Client: My target is an acyl-CoA thioesterase from Alkalibacter. The site is largely helical and mixes greasy methionines and leucines with charged arginines and glutamates. How can an antibody Fv cover the nonpolar surface while accommodating the charges beside it?

The target sequence is: MKKDRYHRKVFYYETDKMGIVHHANYIRMMEEARIHLLENLGLPYDRLEEMGLMIPVLHAECKYKIPLRFGDAFQIDMVITEMTGVRMSIVYTIYGEDGITIHATGSTKHAFVDEQLHPIRLRRRFPEVYEMLLMTTLNKKEESK

The starting Fv is: VH: QVQLVQSGAEVKKPGSSVKVSCKASGGSINKGIVSWVRQAPGQGLEWMGWIHSRVDKINYAQKFQGRVIITADESSNTAYMELNSLKSEDTAVYYCAKRQFKFDKEQKELHLFYLAIWGQGTMVTVSS VL: DIVLTQTPLSLPVSLGDQASISCRSSQSLEYDDGTSYLHWYLQKPGQSPKLLIYKASNRLSGVPDRFSGSGSGTDFTLKISRVEAEDLGVYFCSQNQLPSAYTFGAGTKLELK

Consultant: We can follow that through successive mutations, each round compared with the current lead. The structures and binding effects are all computed, and only experiments could confirm them. Numbering is sequential along each chain. Antibody residues carry a VH or VL label; all others belong to the target.

Client: What does VH His52→Tyr, in CDR-H2, do to the starting design?

Consultant: Predicted affinity is essentially unchanged. The histidine hydrogen-bonds to the backbone of Asn40, whereas the tyrosine rests against Leu41 and Met135. A polar contact seems to be traded evenly for nonpolar ones, and the starting design remains the lead.

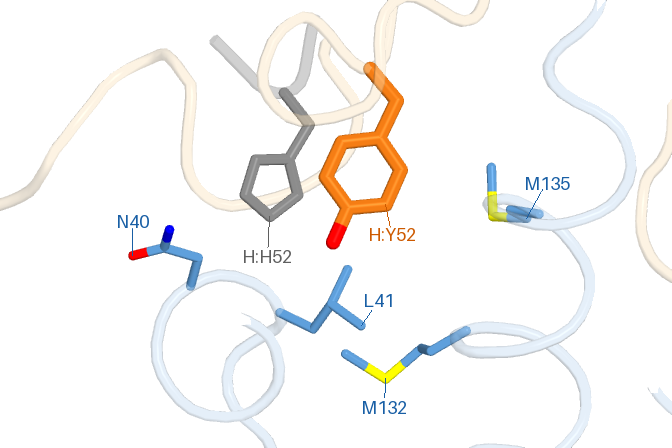
VH His52→Tyr near Asn40, Leu41 and Met135, with the old side chain gray, the new one orange and target residues blue. Here and below, any dashes link polar atoms that lie close in one sampled model; the text goes by what most predictions agree on, which may be fewer bonds.

Client: And VH His52→Tyr together with VH Phe103→Leu, VH Lys108→Arg and VL Tyr31→Phe?

Consultant: Predicted affinity decreases sharply, and no reliable binding arrangement emerges. In the lead, VH Phe103 lies on Arg47 and Met51, VH Lys108 forms a salt bridge with Glu115, and VL Tyr31 hydrogen-bonds to Glu131. Phenylalanine lacks the hydroxyl for that last bond, but the blame cannot be assigned to one mutation.

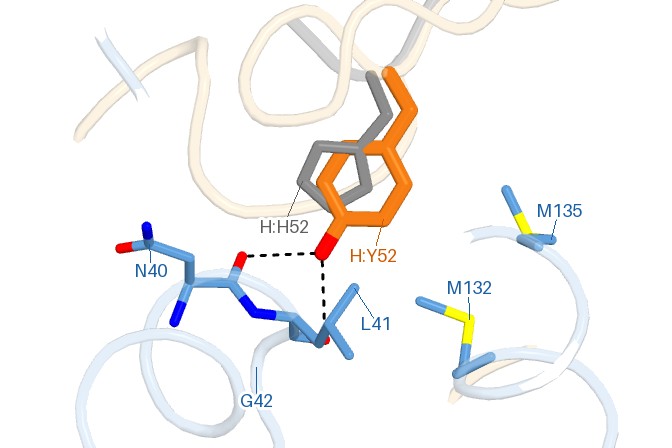
VH His52→Tyr beside Asn40, Leu41, Met132 and Met135.

Client: What about VH Ser53→Arg with VL Tyr31→Asp, VL Tyr37→Met and VL Lys55→Leu?

Consultant: The result is a large decrease in predicted affinity, with the complex too uncertain to interpret. VH Ser53 has no consistent target contact, but the three VL residues all engage glutamates: VL Tyr31 bonds to Glu131, VL Tyr37 bonds to Glu128, and VL Lys55 pairs with Glu128's charge. Removing these partners together plausibly undermines the interface.

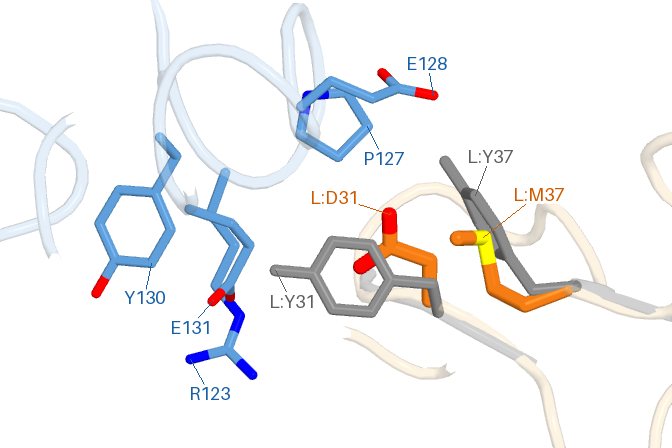
VL Tyr31→Asp and VL Tyr37→Met, laid onto the earlier pose near Pro127, Glu128 and Glu131.

Client: Suppose the only mutation is VL Tyr31→Thr, in CDR-L1.

Consultant: Predicted affinity decreases steeply, and the Fv has no dependable placement. The tyrosine lies across Pro127 and Glu131 while hydrogen-bonding to the latter. Threonine keeps a hydroxyl but probably cannot reach as far or replace the ring's surface.

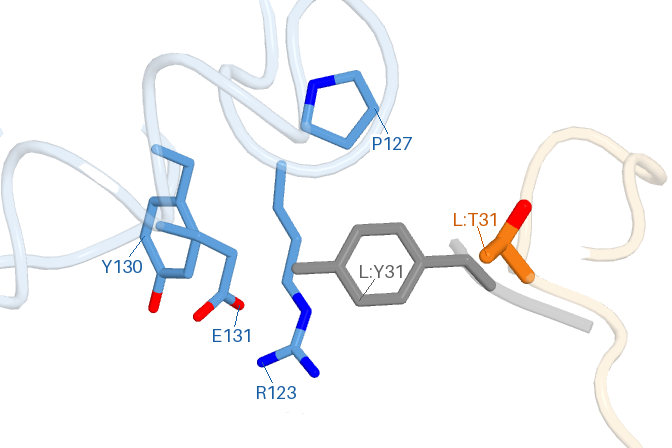
VL Tyr31→Thr, overlaid on the earlier pose beside Arg123, Pro127 and Glu131.

Client: How does VH Arg54→Leu fare alongside VL Pro99→Met, in CDR-L3?

Consultant: Predicted affinity increases, making this the current lead. VH Leu54 gives up the arginine's hydrogen bond to Asn40 but nestles against both Asn40 and Leu41. VL Met99 reaches Glu131, Met132 and Met135, where proline meets only Met135.

The Fv also shifts: VH Val55 gains Met135 and VH Phe103 gains Glu50, while VH Lys108 leaves Met51 and Glu115. Better nonpolar coverage probably outweighs the lost polar bonds, though neither mutation can be credited alone.

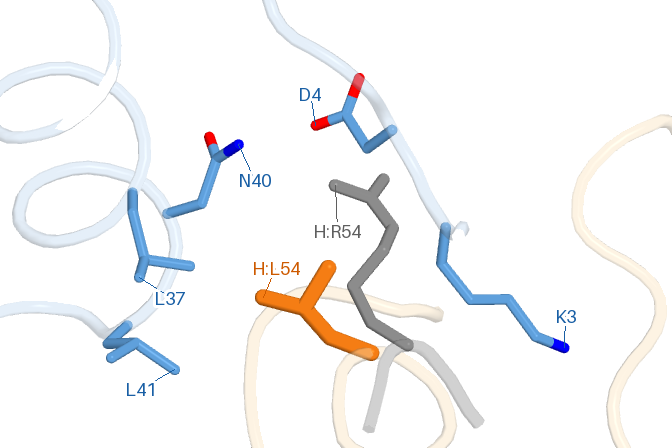
VH Arg54→Leu near Asn40 and Leu41, with the old binder laid onto the new pose.

Client: With those carried forward, what does VL Tyr37→Asp do?

Consultant: It brings a large decrease in predicted affinity and leaves no trustworthy model of the complex. In the current lead, this CDR-L1 tyrosine leans on Glu128. Aspartate removes the ring and would put a negative charge near that glutamate, either of which could be costly.

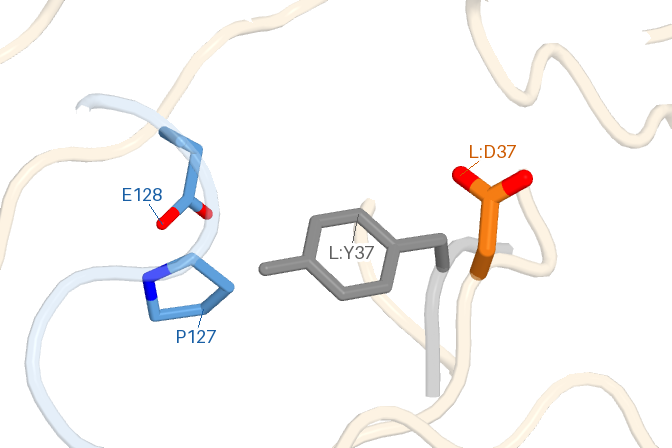
VL Tyr37→Asp next to Pro127 and Glu128.

Client: And VL Tyr31→Glu?

Consultant: Predicted affinity decreases heavily here too, without a credible docked structure. The tyrosine now hydrogen-bonds to Arg123 and Glu131 and presses against Arg123 and Pro127. Glutamate might pair with the arginine, but could repel Glu131. Taken with the threonine result, this suggests the position needs a long aromatic side chain with a polar tip.

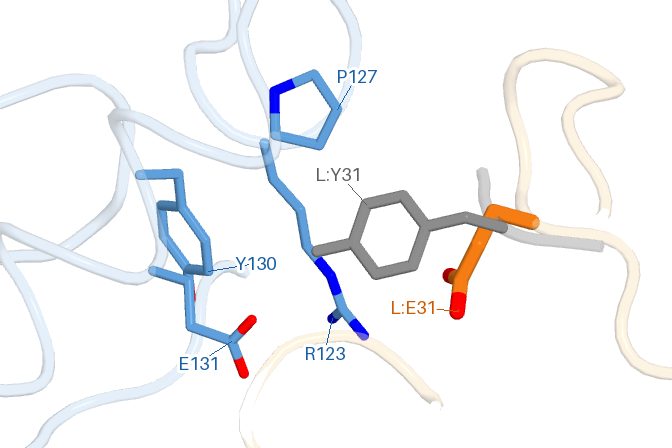
VL Tyr31→Glu among Arg123, Pro127 and Glu131.

Client: In CDR-H3, what comes of VH Phe103→Glu?

Consultant: Predicted affinity decreases. The phenylalanine spans Arg47, Glu50 and Met51; glutamate keeps only the Met51 contact and sits close to the like charge of Glu50. VH Lys108 regains Met51, but apparently cannot offset the repulsion and lost coverage.

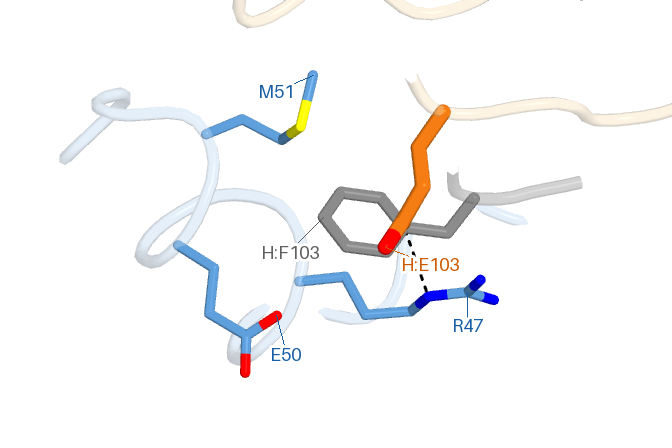
VH Phe103→Glu facing Arg47, Glu50 and Met51.

Client: What about VH Lys105→Gln, in the same loop?

Consultant: Predicted affinity holds about level. Glutamine removes a positive charge from beside Arg47, but only grazes Arg47 and Glu50. That repulsion seems to matter little, and the lead stays as it is.

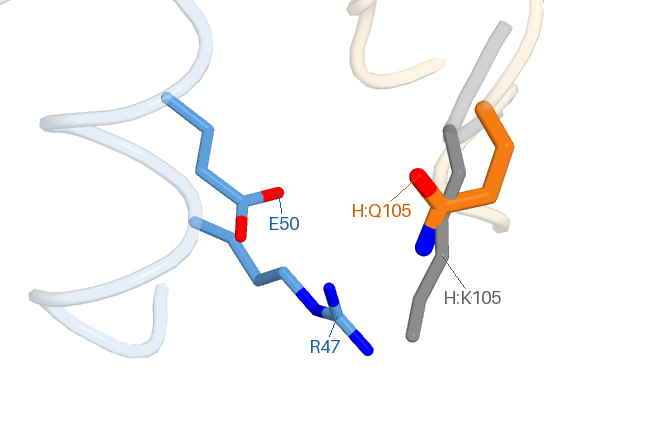
VH Lys105→Gln near Arg47 and Glu50.

Client: And VH Phe101→Trp, also in CDR-H3?

Consultant: There is no appreciable change in predicted affinity. Phenylalanine contacts Gly42 and Met132, while tryptophan keeps only Met132. The larger ring finds no new partner and is not carried forward.

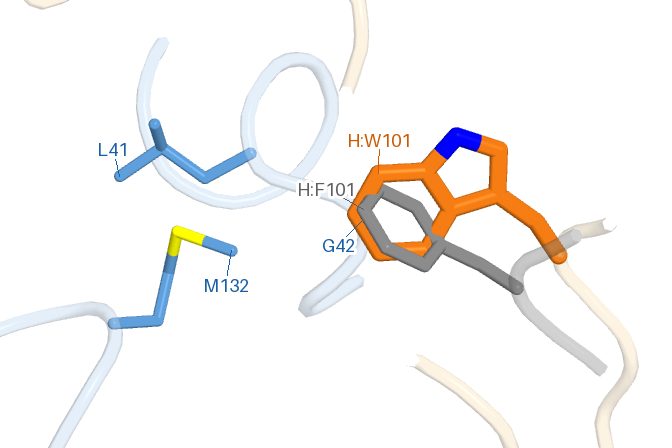
VH Phe101→Trp beside Leu41, Gly42 and Met132.

Client: Take VH Lys31→Glu, VH His52→Met, VH Arg99→Glu and VH Leu112→His together.

Consultant: For that set, predicted affinity decreases. VH Glu31 only brushes Asn40, which the lysine lies against. VH Met52 keeps Met135 but loses the histidine's contact with Met132, and VH Val55 slips off Met135. VH position 99 hardly meets Met132 either way. Although VH His112 adds Met132 to its Glu128 contact and framework VH Glu74 reaches Lys3, the losses may weigh more. No single cause is isolated.

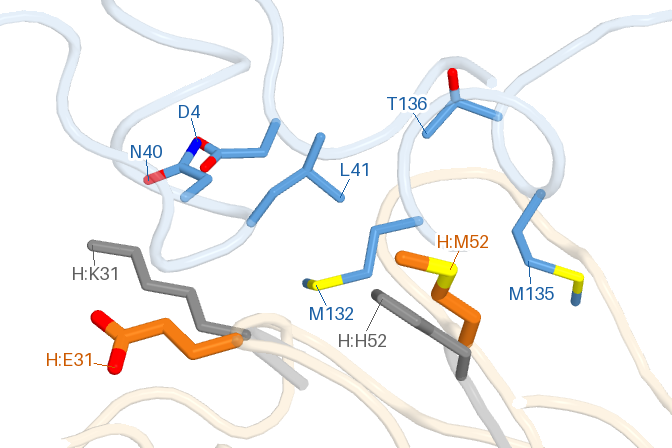
VH His52→Met and VH Lys31→Glu near Asn40, Met132 and Met135.

Client: What does VH His52→Tyr do by itself on the current lead?

Consultant: Here predicted affinity increases, and the mutation is kept. Both rings sit on Met132 and Met135, but with tyrosine, VH Phe113 in CDR-H3 also meets Glu128 and Met132. The same mutation is neutral in the starting design, where it costs a hydrogen bond to Asn40. In the shifted arrangement histidine already lacks that bond, so the larger ring may come at less cost.

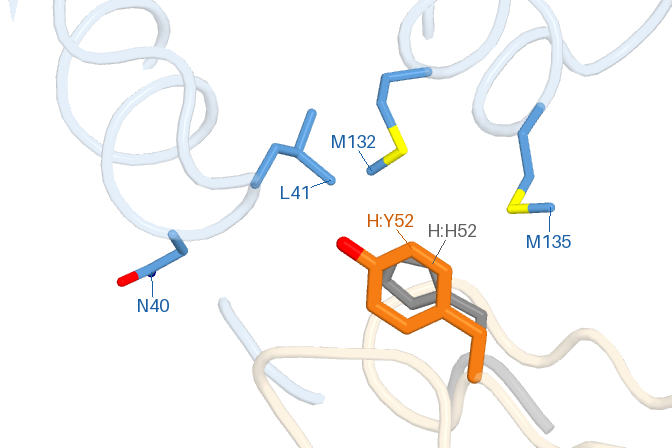
VH His52→Tyr by Asn40, Leu41, Met132 and Met135.

Client: Next is VL Asp32→Glu, in CDR-L1.

Consultant: Predicted affinity stays much the same, as does the lead. Either acid lies against Arg123 and forms a salt bridge with it, so the extra length seems tolerated. Elsewhere, VH Lys108 gains Glu50, while VH Val55 loses Met1 and VH Phe113 loses Glu128 and Met132.

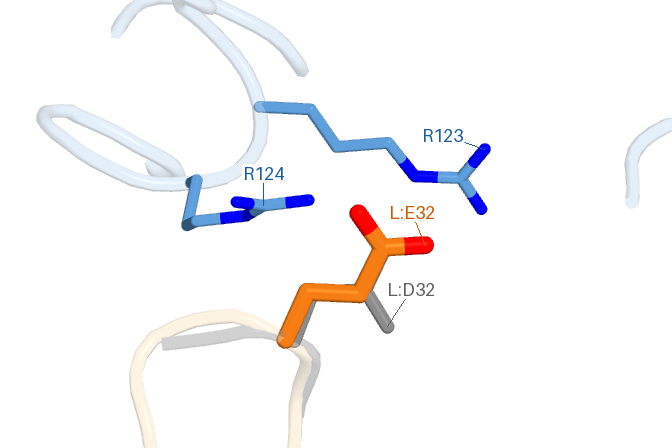
VL Asp32→Glu alongside Arg123 and Arg124.

Client: What about VH Phe103→Trp, VH Lys105→Glu, VL Asp33→Asn and VL Met99→Phe?

Consultant: Together they give an increase in predicted affinity and become the current lead. VH Trp103 covers the same Arg47, Glu50 and Met51 with a broader ring. VL Phe99 adds Met132 to the methionine's present contacts, Glu131 and Met135. VL Asn33 moves from Pro127 to Arg124, hydrogen-bonding to its backbone. VH Glu105 swaps a like-charge neighbor, Arg47, for another, Glu50.

Elsewhere, VH Lys108 forms a salt bridge with Glu50, VH Glu74 reaches Lys3, and VH Phe101 gains Met132 as VH Phe113 loses it. VL Asp32 fits less closely against Arg123. The rings and new polar bonds could all contribute, but the credit belongs to the set.

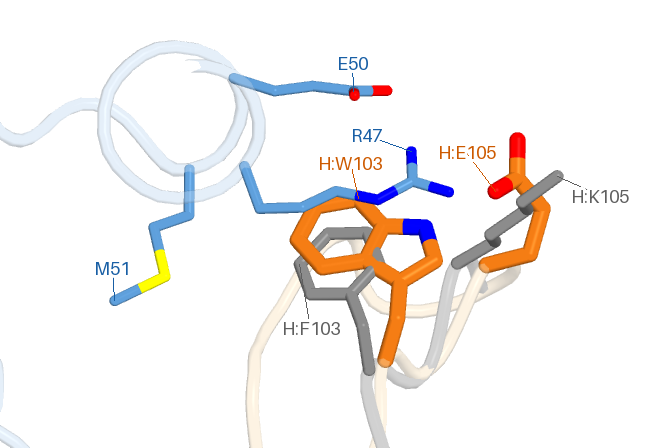
VH Phe103→Trp and VH Lys105→Glu near Arg47, Glu50 and Met51.

Client: How does VH Lys57→Arg, in CDR-H2, compare with that?

Consultant: Predicted affinity hardly moves, so the lysine stays. It rests on Met135, near the like charge of Lys140. Arginine keeps Met135, hydrogen-bonds to its backbone and reaches Asn139. Those gains may be canceled as VH Glu74 loses Lys3 and VL Tyr37 loses its packing against Glu128.

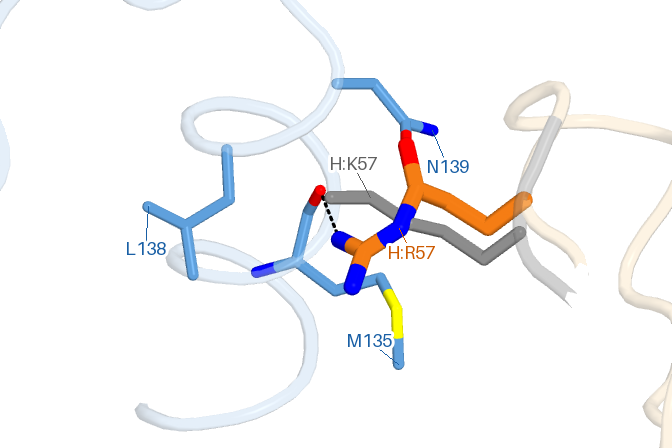
VH Lys57→Arg beside Met135, Leu138 and Asn139.

Client: And VH Lys31→Ser, VH Trp50→Phe, VH Ser53→Arg and VH Leu54→Ile?

Consultant: A large decrease in predicted affinity follows. VH Ser31 loses the lysine's hydrogen bond and packing with Asn40. VH Ile54 keeps only Asn40, whereas leucine also meets Met1, Asp4 and Leu41. VH Phe50 still touches Met135, and VH Arg53 finds no lasting partner, where serine skims Lys3. VH Tyr52 gains Leu41 and VH Phe113 regains Met132, yet the thinner coverage around Asn40 plausibly dominates. The individual effects cannot be separated.

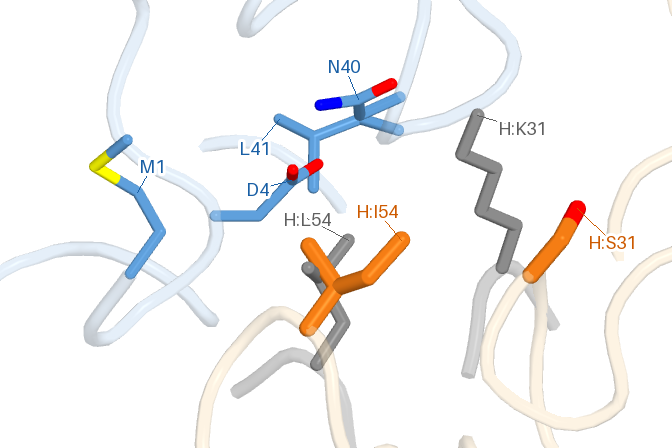
VH Leu54→Ile and VH Lys31→Ser near Met1, Asp4, Asn40 and Leu41.

Client: What happens with VH Lys57→Arg and VH Phe101→Trp combined?

Consultant: Predicted affinity decreases. VH Arg57 hydrogen-bonds to the backbones of Met135 and Thr137 and lies against Met135 and Lys140. VH Trp101 keeps the phenylalanine's contacts with Gly42, Leu43, Glu128 and Met132, adding a hydrogen bond to the Leu41 backbone. Meanwhile, VH Leu54 loses Met1 and VH Glu74 loses Lys3. Each mutation is neutral alone, the tryptophan on an earlier lead, and the contacts do not clearly explain the decline.

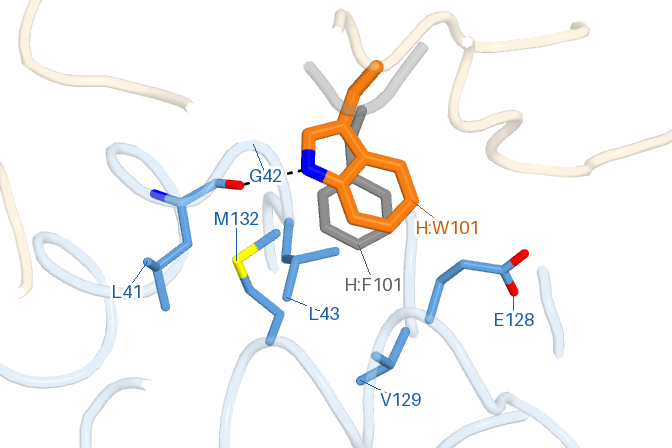
VH Phe101→Trp among Leu41, Gly42, Leu43, Glu128 and Met132.

Client: Which design comes out best overall?

Consultant: The one carrying VH His52→Tyr, VH Arg54→Leu, VH Phe103→Trp, VH Lys105→Glu, VL Asp33→Asn and VL Pro99→Phe, the last by way of methionine. Its predicted affinity is far above the starting design's, and its interface is modeled with confidence.

Its sequence is: VH: QVQLVQSGAEVKKPGSSVKVSCKASGGSINKGIVSWVRQAPGQGLEWMGWIYSLVDKINYAQKFQGRVIITADESSNTAYMELNSLKSEDTAVYYCAKRQFKWDEEQKELHLFYLAIWGQGTMVTVSS VL: DIVLTQTPLSLPVSLGDQASISCRSSQSLEYDNGTSYLHWYLQKPGQSPKLLIYKASNRLSGVPDRFSGSGSGTDFTLKISRVEAEDLGVYFCSQNQLFSAYTFGAGTKLELK

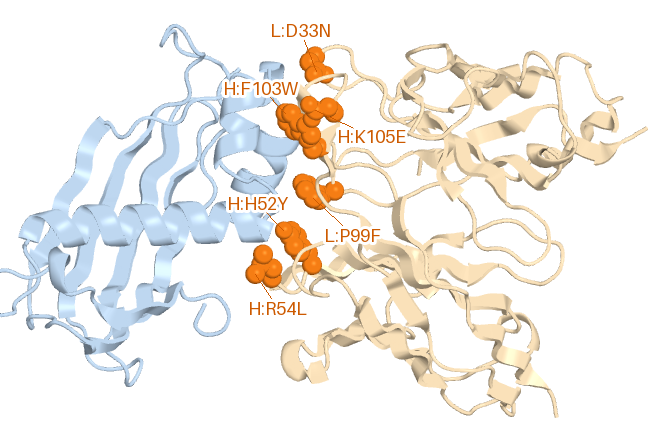
The final complex, with the target pale blue, the binder pale orange and side chains that differ from the start as orange spheres.

Client: So what does this target want from a binder?

Consultant: The predictions favor nonpolar coverage supported by well-placed polar partners. Met132 and Met135 suit aromatic side chains, supplied by VH Trp50, VH Tyr52, VH Phe101 and VL Phe99. The patch around Asn40 and Leu41 takes VH Leu54, with VH Lys31 bonding to Asn40. Arg47, Glu50 and Met51 suit a broad ring at VH position 103, with VH Lys108 pairing with Glu50. Several of these preferences rest on grouped mutations.

The clearest requirements are VL Tyr31, against Arg123, Pro127 and Glu131, and VL Tyr37, against Glu128. Around them, the favored design pairs VL Lys55 with Glu128, an acid at VL position 32 with Arg123, and VL Asn33 with the Arg124 backbone.

The predictions argue against shrinking either VL tyrosine, or putting an acid in place of a ring that lies on a target glutamate. They also discourage adding bulk or hydrogen bonds at the expense of contacts elsewhere, as with VH Arg57 and VH Trp101 together.